The target is a DUF86 domain-containing protein, or possibly one domain of it: MRKDPEVFLAHILESIDLIEGYSAGKTREEFVESRQLQDAIIRRIEIIGEAVKNLPEDFKRNHPEIAWQKVAGMRDVLIHQYFGVDLALTWDVIQSDIPDLKRYISRIREGRK

The starting binder is a nanobody, numbered sequentially along its chain: QVQLQESGGGLVQAGGSLRLSCAASGRTISNYNMGWFRQAPGKEREFVAAISAIDGSTYDADSVKGRFAISRDNAKNTVYLQMNSLKPEDTAVYYCAARPSIFFKGPTGPFGYWGQGTQVTVSS

The predicted pose of the binder on its target:
Amino acid sequence: MRKDPEVFLAHILESIDLIEGYSAGKTREEFVESRQLQDAIIRRIEIIGEAVKNLPEDFKRNHPEIAWQKVAGMRDVLIHQYFGVDLALTWDVIQSDIPDLKRYISRIREGRK
Amino acid sequence: QVQLQESGGGLVQAGGSLRLSCAASGRTISNYNMGWFRQAPGKEREFVAAISAIDGSTYDADSVKGRFAISRDNAKNTVYLQMNSLKPEDTAVYYCAARPSIFFKGPTGPFGYWGQGTQVTVSS
């Protein structure tokens, strides 16, 4: 029995919308200086990773332009146990990869309707 | 945060070869797509080549395909452009560029970090 990916795609988009809302109108300097903003965004990143882990493998194979393993493991790239959050890379990801992911996931969902 | 410094440019005769280097500092480039662009006098900057952070795939502009090769050495935090069979029309300032890429392969979207450029002049 094949899982319907729709629930997990919706969770990914919801978390992206929250990241965009949290970061709207903020500068890199504001992000670096706000622990609350950092924590909120990191939590959404973790939720995105969890949703990707639940996507069916055949669904992920049909969309090879996305590095699904990297999306699922994004938290481990951005967060170091001893050194904390890589704030510069996190900010760069918010400004570039996250909008791209939103666009691709939205397109996939529209194509499924 | 990522600082990029190109080197290896210079004057070369048509048919010759050069290898450009781009040393990165401030951050490791292992999570960045790296690219080379060039700008000839009076022309707009154009894409030359890119290499994916995800799987090492390379992408070349049609005008340099078969003659130029991009590569990277993550241990040295450096990107290279090997330029062979150079032509006078390859004369330009060459720029190294970086874009974070955690989720996607390929040379998509605008590059956010740029070097100062290195001049390549190909004489007849």
């Amino acid at each position: 029995m094949r899982k319907d990916p729709e629930v997990f795609l919706a969770h990914i988009l919801e978390s992206i919308d929250l990241i965009e809302g949290y970061s709207a109108g903020k500068t890199r300097e504001e992000f670096v200086e706000s622990r609350q903003l950092q924590d909120a965004i990191i939590r959404r990143i973790e939720i995105i990773g969890e949703a990707v882990k639940n996507l069916p493998e055949d669904f992920k194979r049909n969309h090879p332009e996305i590095a699904w393993q990297k999306v699922a493991g994004m938290r481990d790239v951005l967060i170091h146990q001893y050194f904390g959050v890589d704030l510069a890379l996190t900010w760069d990801v918010i400004q570039s990869d996250i909008p791209d992911l939103k666009r691709y996931i939205s397109r996939i969902r529209e194509g499924r309707k | 945060q990522v600082q990029l410094q190109e080197s290896g440019g210079g004057l070369v005769q048509a048919g010759g070869s050069l290898r450009l280097s781009c040393a990165a500092s401030g951050r490791t480039i292992s999570n960045y797509n790296m690219g080379w662009f060039r700008q000839a006098p009076g022309k707009e900057r154009e894409f030359v080549a890119a290499i994916s952070a995800i799987d090492g795939s390379t992408y070349d502009a049609d005008s340099v395909k078969g003659r130029f090769a991009i590569s990277r050495d993550n241990a040295k935090n450096t990107v290279y452009l090997q330029m062979n069979s150079l032509k006078p029309e390859d004369t330009a300032v060459y720029y190294c560029a970086a874009r974070p890429s955690i989720f996607f392969k390929g040379p998509t979207g605008p590059f956010g970090y740029w070097g100062q450029g290195t001049q390549v002049t190909v004489s007849s």

All structures and binding changes here come from computational prediction, and none is measured.

What happens when the binder's Tyr32 changes to Val and Phe104 to Ile? The pair is predicted to weaken binding. In CDR1, Tyr32 rests against target Leu89 and hydrogen-bonds to Asp92, while in CDR3, Phe104 packs among target Ile66, Asp100, Leu101 and Tyr104. Both rings are gone and the variant has no reliable placement, so neither mutation can be singled out.

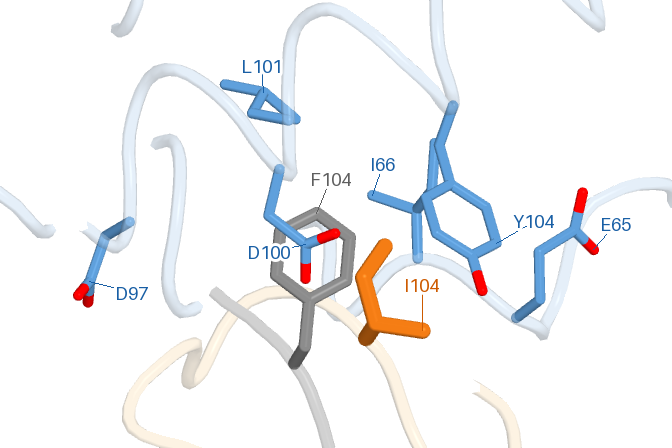
Phe104 to Ile near target Ile66, Leu101 and Tyr104, with the old side chain gray, the new one orange and target residues blue. Dashes in these pictures mark polar contacts in a single prediction; the description keeps to bonds found in a majority of the models.

How does the binder fare with Lys105 to Thr and Tyr113 to Asn, both in CDR3? It scores below the parent sequence, meaning the best design so far. Lys105 only grazes target Pro64 and Glu65, but Tyr113 hydrogen-bonds to target Arg28 and Asp92. The shorter Asn may not span that pair, though the modelled complex is too uncertain to tell.

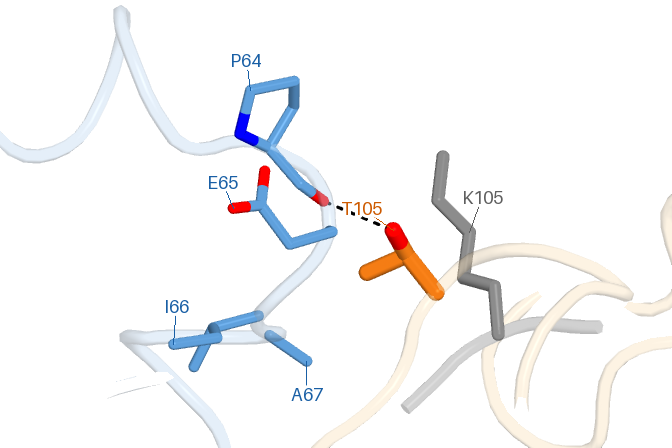
Lys105 to Thr, beside target Pro64 and Glu65.

What about Tyr32 to Phe with Phe104 to Val? This is predicted to be harmful, and no dependable binding geometry emerges. Phe keeps the ring at position 32 but lacks the hydroxyl for bonding to target Asp92, while Val offers much less nonpolar surface at 104. Either could matter.

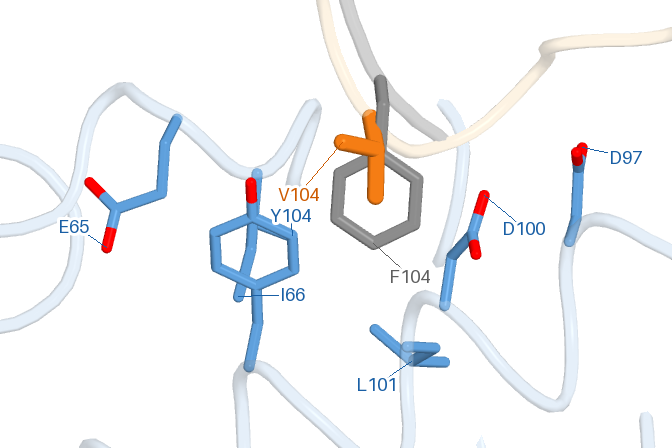
Phe104 to Val, among target Ile66, Asp100, Leu101 and Tyr104.

What does Lys105 to Leu do alone? It is predicted to weaken binding and leaves the binder's position unsettled. The lysine's light contact with target Pro64 and Glu65 does little to explain this, although a nonpolar side chain may be ill suited to the acidic Glu65.

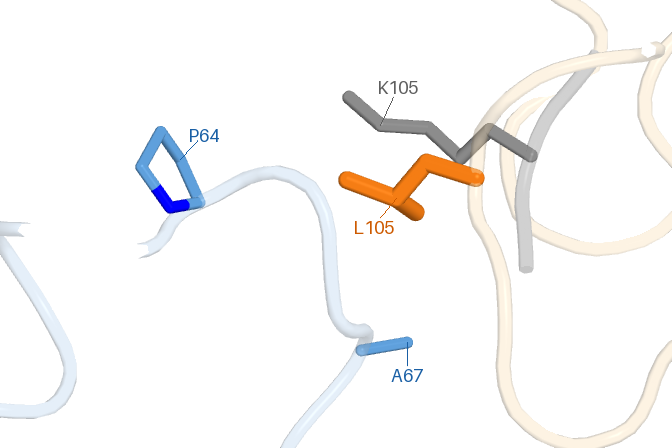
Lys105 to Leu, near target Pro64 and Ala67.

And Phe104 to Thr by itself? The variant scores below the parent sequence, without a trustworthy structure. Since nothing else changes, this implicates position 104 directly. A small, branched side chain probably cannot cover target Ile66, Leu101 and Tyr104 as the ring does, which also fits the Ile and Val variants.

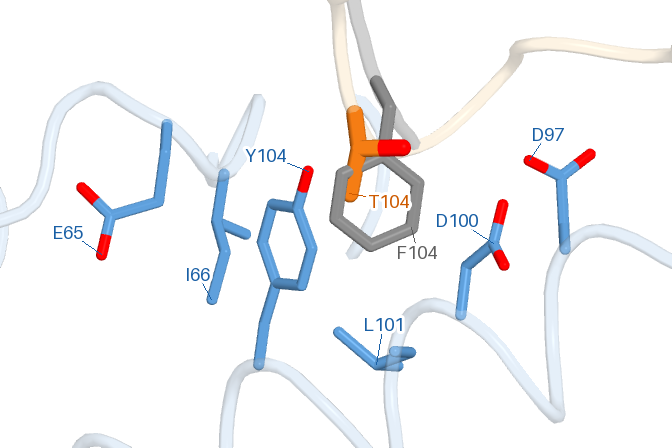
Phe104 to Thr, facing target Ile66, Leu101 and Tyr104.

What follows from Pro100 to Ala in CDR3? This mutation is predicted to strengthen binding and enters the parent sequence. Pro100 lies against target Asp92 and Ser96; Ala keeps the Asp92 contact and forms a backbone hydrogen bond to Ser96. Proline has no backbone NH, so supplying one may explain the gain.

Nearby, binder Tyr32 now packs against Asp92. Binder Arg99 loses its salt bridge to target Asp97 but gains packing and a hydrogen bond with Ser96.

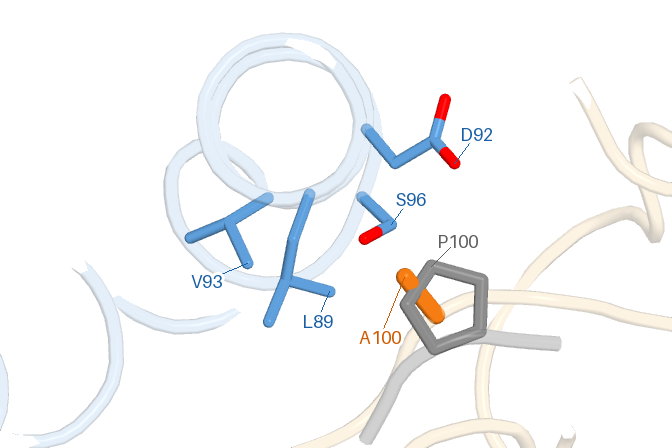
Pro100 to Ala, alongside target Asp92 and Ser96.

What is the effect of Arg99 to Ile? The variant scores far below the parent sequence and cannot be placed with confidence. This CDR3 arginine hydrogen-bonds to the backbone of target Ser96 and forms a salt bridge with Asp100. Ile can do neither, and that loss seems to outweigh any relief from repulsion by target Arg103.

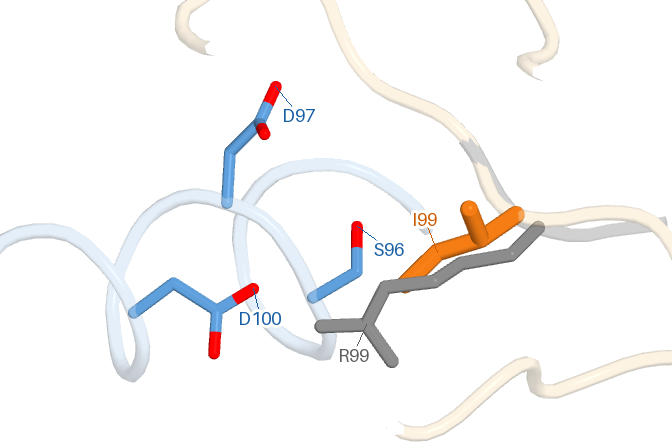
Arg99 to Ile, near target Ser96, Asp97 and Asp100.

How do Tyr32 to Leu and Thr108 to Asn work together? They are predicted to weaken binding sharply, leaving no clear arrangement of the complex. Thr108, in CDR3, only brushes target Asp100, whereas Tyr32 engages both Leu89 and Asp92. Losing the tyrosine is the likelier cause, but it is not tested alone.

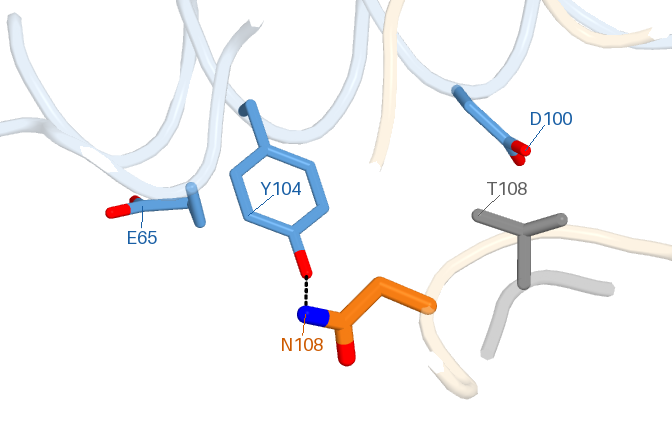
Thr108 to Asn, near target Glu65, Asp100 and Tyr104.

What comes of Asn31 to Phe with Pro107 to Ile? The pair is predicted to be helpful, and both mutations are carried forward. In CDR1, Asn31 touches target Leu89, and the larger Phe reaches Val77 as well, a natural match of nonpolar surfaces. Position 107 in CDR3 makes no lasting target contact either way, and binder Lys105 loses a contact with target Ala67. The new ring may account for the gain, though Ile107 could affect the loop's shape.

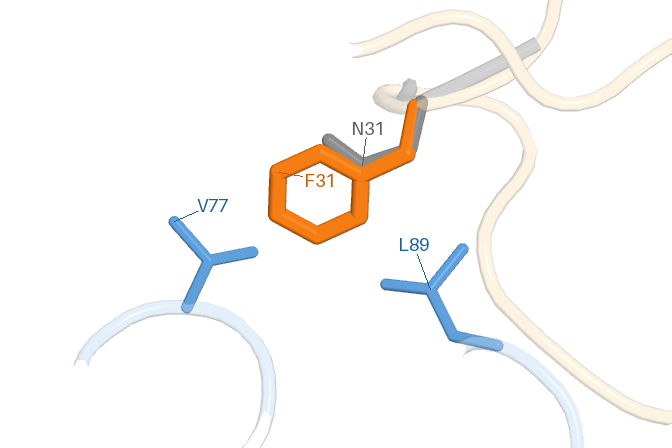
Asn31 to Phe, beside target Val77 and Leu89.

Where do Tyr32 to Ile and Ser101 to Thr leave the design? It scores far below the parent sequence, with its placement in doubt. Ile cannot reproduce the tyrosine's hydrogen bond to target Asp92. Ser101 hardly meets target Asp97, but added branching there could disturb CDR3, so the cause stays open.

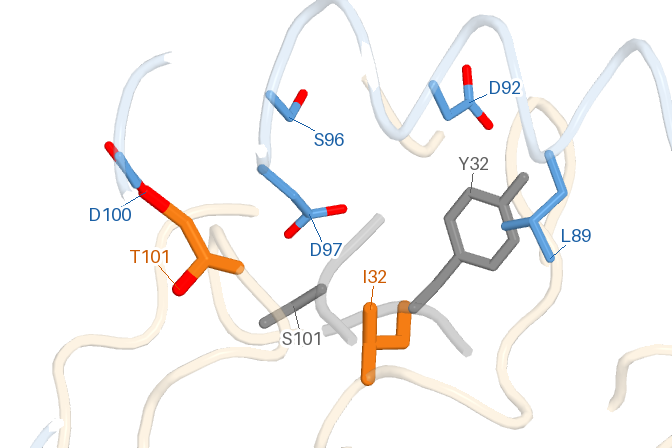
Tyr32 to Ile and Ser101 to Thr, with target Leu89, Asp92 and Asp97.

What if Tyr32 becomes Phe and Ile102 becomes Asn? The combination is predicted to be very harmful and yields no convincing complex. Ile102, in CDR3, packs against target Val93 and bonds to Asp97 through its backbone. Asn puts a polar group by that valine while Phe removes the hydroxyl at 32, and both changes may contribute.

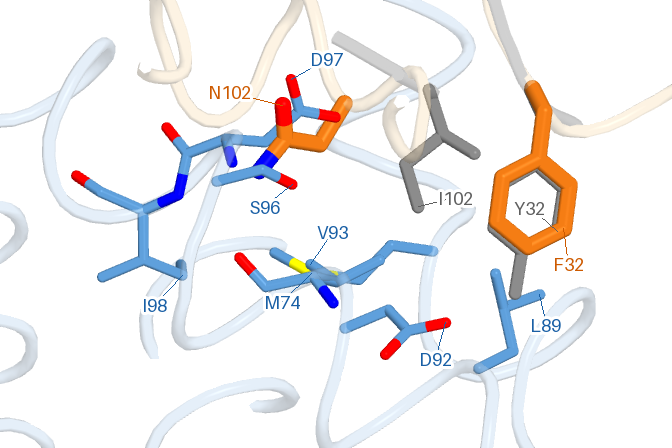
Ile102 to Asn and Tyr32 to Phe, laid onto the earlier design's pose near target Leu89, Asp92 and Val93.

How about Thr108 to Asp with Tyr113 to Gln? These mutations are predicted to weaken binding. Thr108 hydrogen-bonds to target Asp100 in the current parent sequence, while Asp makes only faint contact, perhaps because like charges repel. Gln113 keeps the hydrogen bond to target Asp92 but loses the tyrosine's packing there and its bond to Arg28.

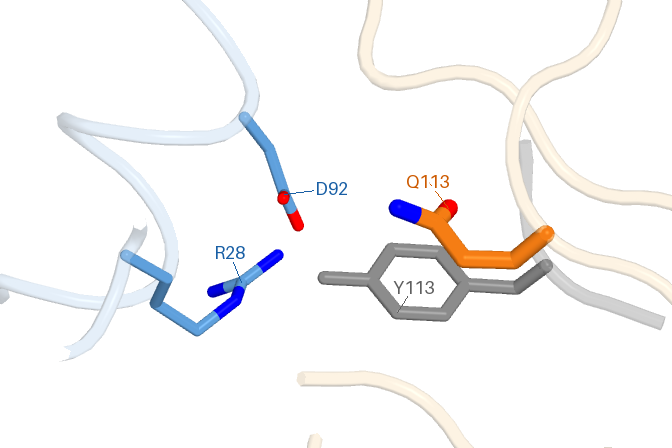
Tyr113 to Gln, with target Arg28 and Asp92.

What results from Arg99 to Asn and Thr108 to Gln? The variant scores far below the parent sequence. Asn99 just skims target Ser96, losing the hydrogen bond there and the salt bridge to Asp100. Gln108 leans on Asp100 without the threonine's hydrogen bond. That acid thus loses its polar links to both positions, a plausible reason for the drop.

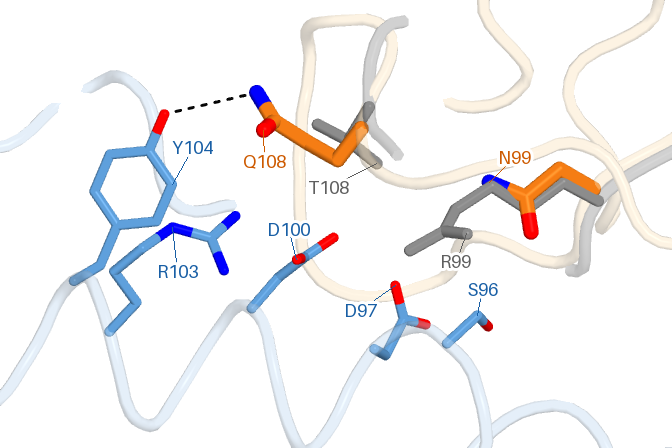
Arg99 to Asn and Thr108 to Gln, around target Ser96 and Asp100.

What do Ser52 to Asn and Ile54 to Val do in CDR2? Together they score above the parent sequence, and both are kept. Position 52 has no consistent target contact before or after. Ile54 only grazes target Ala67 and Lys70, whereas Val packs against Lys70.

In CDR3, Ile102 gains contact with target Met74, Lys105 with Glu65, and Phe103 with Lys70 in place of Ile98. The binder may seat itself a little differently, but the credit cannot be divided between the mutations.

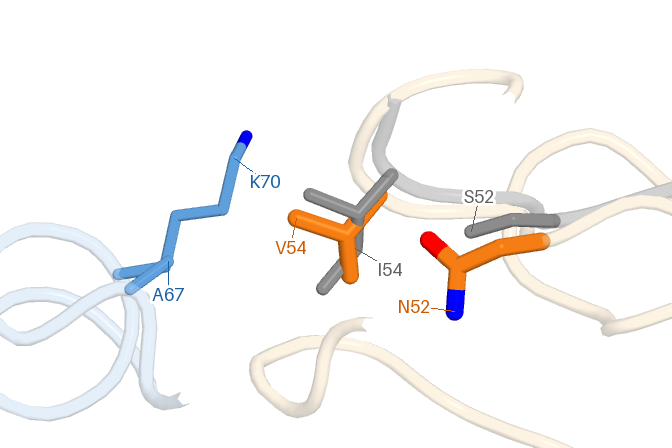
Ile54 to Val and Ser52 to Asn, near target Ala67 and Lys70.

What difference does Lys105 to Asn make? Weaker binding is predicted. Asn preserves the hydrogen bonds to the backbone of target Pro64 and Glu65 but loses the packing on Glu65. Neighboring contacts shift too: binder Phe103 trades target Lys70 for Val93 and Ile98, and binder Ile102 leaves Met74. As with Thr and Leu, the lysine's length or charge may be what is missed.

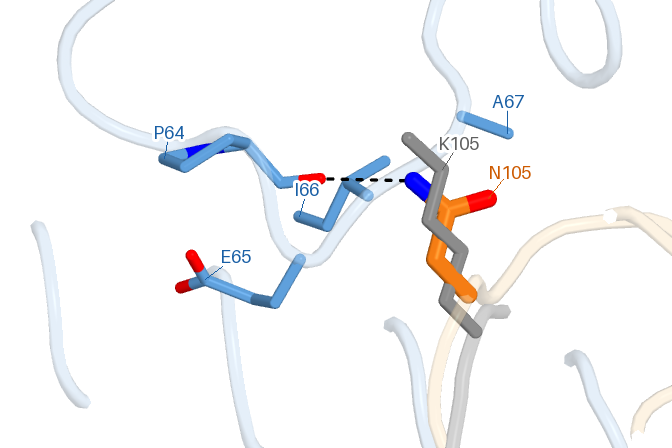
Lys105 to Asn, along target Pro64 through Ala67.

How does the design respond to Arg99 to Gln? The mutation is predicted to weaken binding greatly, and the complex is poorly defined. Gln can form hydrogen bonds but no salt bridge with target Asp100. Taken with the Ile and Asn variants, this suggests a need for arginine's charge and reach.

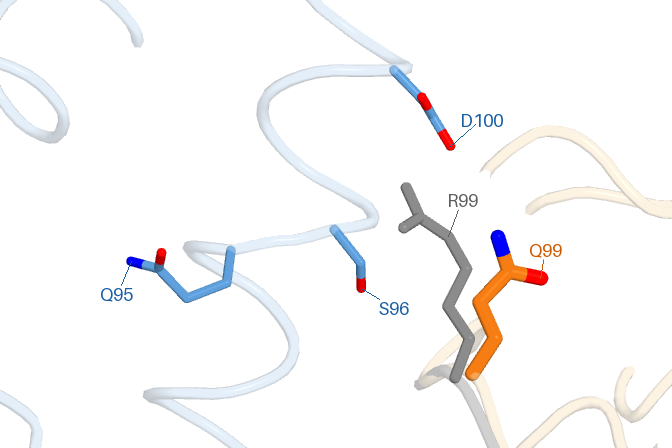
Arg99 to Gln, near target Gln95, Ser96 and Asp100.

The best design overall carries Asn31 to Phe, Ser52 to Asn, Ile54 to Val, Pro100 to Ala and Pro107 to Ile. It scores far above the starting binder, with moderate confidence in its predicted interface: QVQLQESGGGLVQAGGSLRLSCAASGRTISFYNMGWFRQAPGKEREFVAAINAVDGSTYDADSVKGRFAISRDNAKNTVYLQMNSLKPEDTAVYYCAARASIFFKGITGPFGYWGQGTQVTVSS

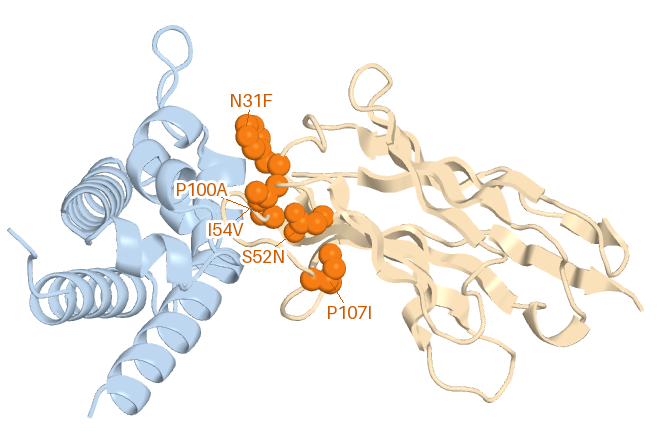
The final complex, with the target pale blue, the binder pale orange and the side chains that differ from the start as orange spheres.

The predictions favor a binder whose CDR3 combines nonpolar packing with polar anchors. Ile102 covers target Met74 and Val93, the never-mutated Phe103 contacts Lys70, Val71, Met74 and Leu101, and Phe104 supplies a large ring against Ile66, Leu101 and Tyr104. Long, positive side chains suit binder positions 99 and 105, facing target Asp100 and Glu65, and Ala at 100 allows a backbone bond to Ser96.

On evidence from paired mutations, the predictions also favor binder Tyr32 and Tyr113 at target Asp92, Thr108 at Asp100, Phe31 over Val77 and Leu89, and Val54 against Lys70. They argue against shrinking the aromatic contacts, removing the positive charges at 99 and 105, or placing an acid beside target Asp100.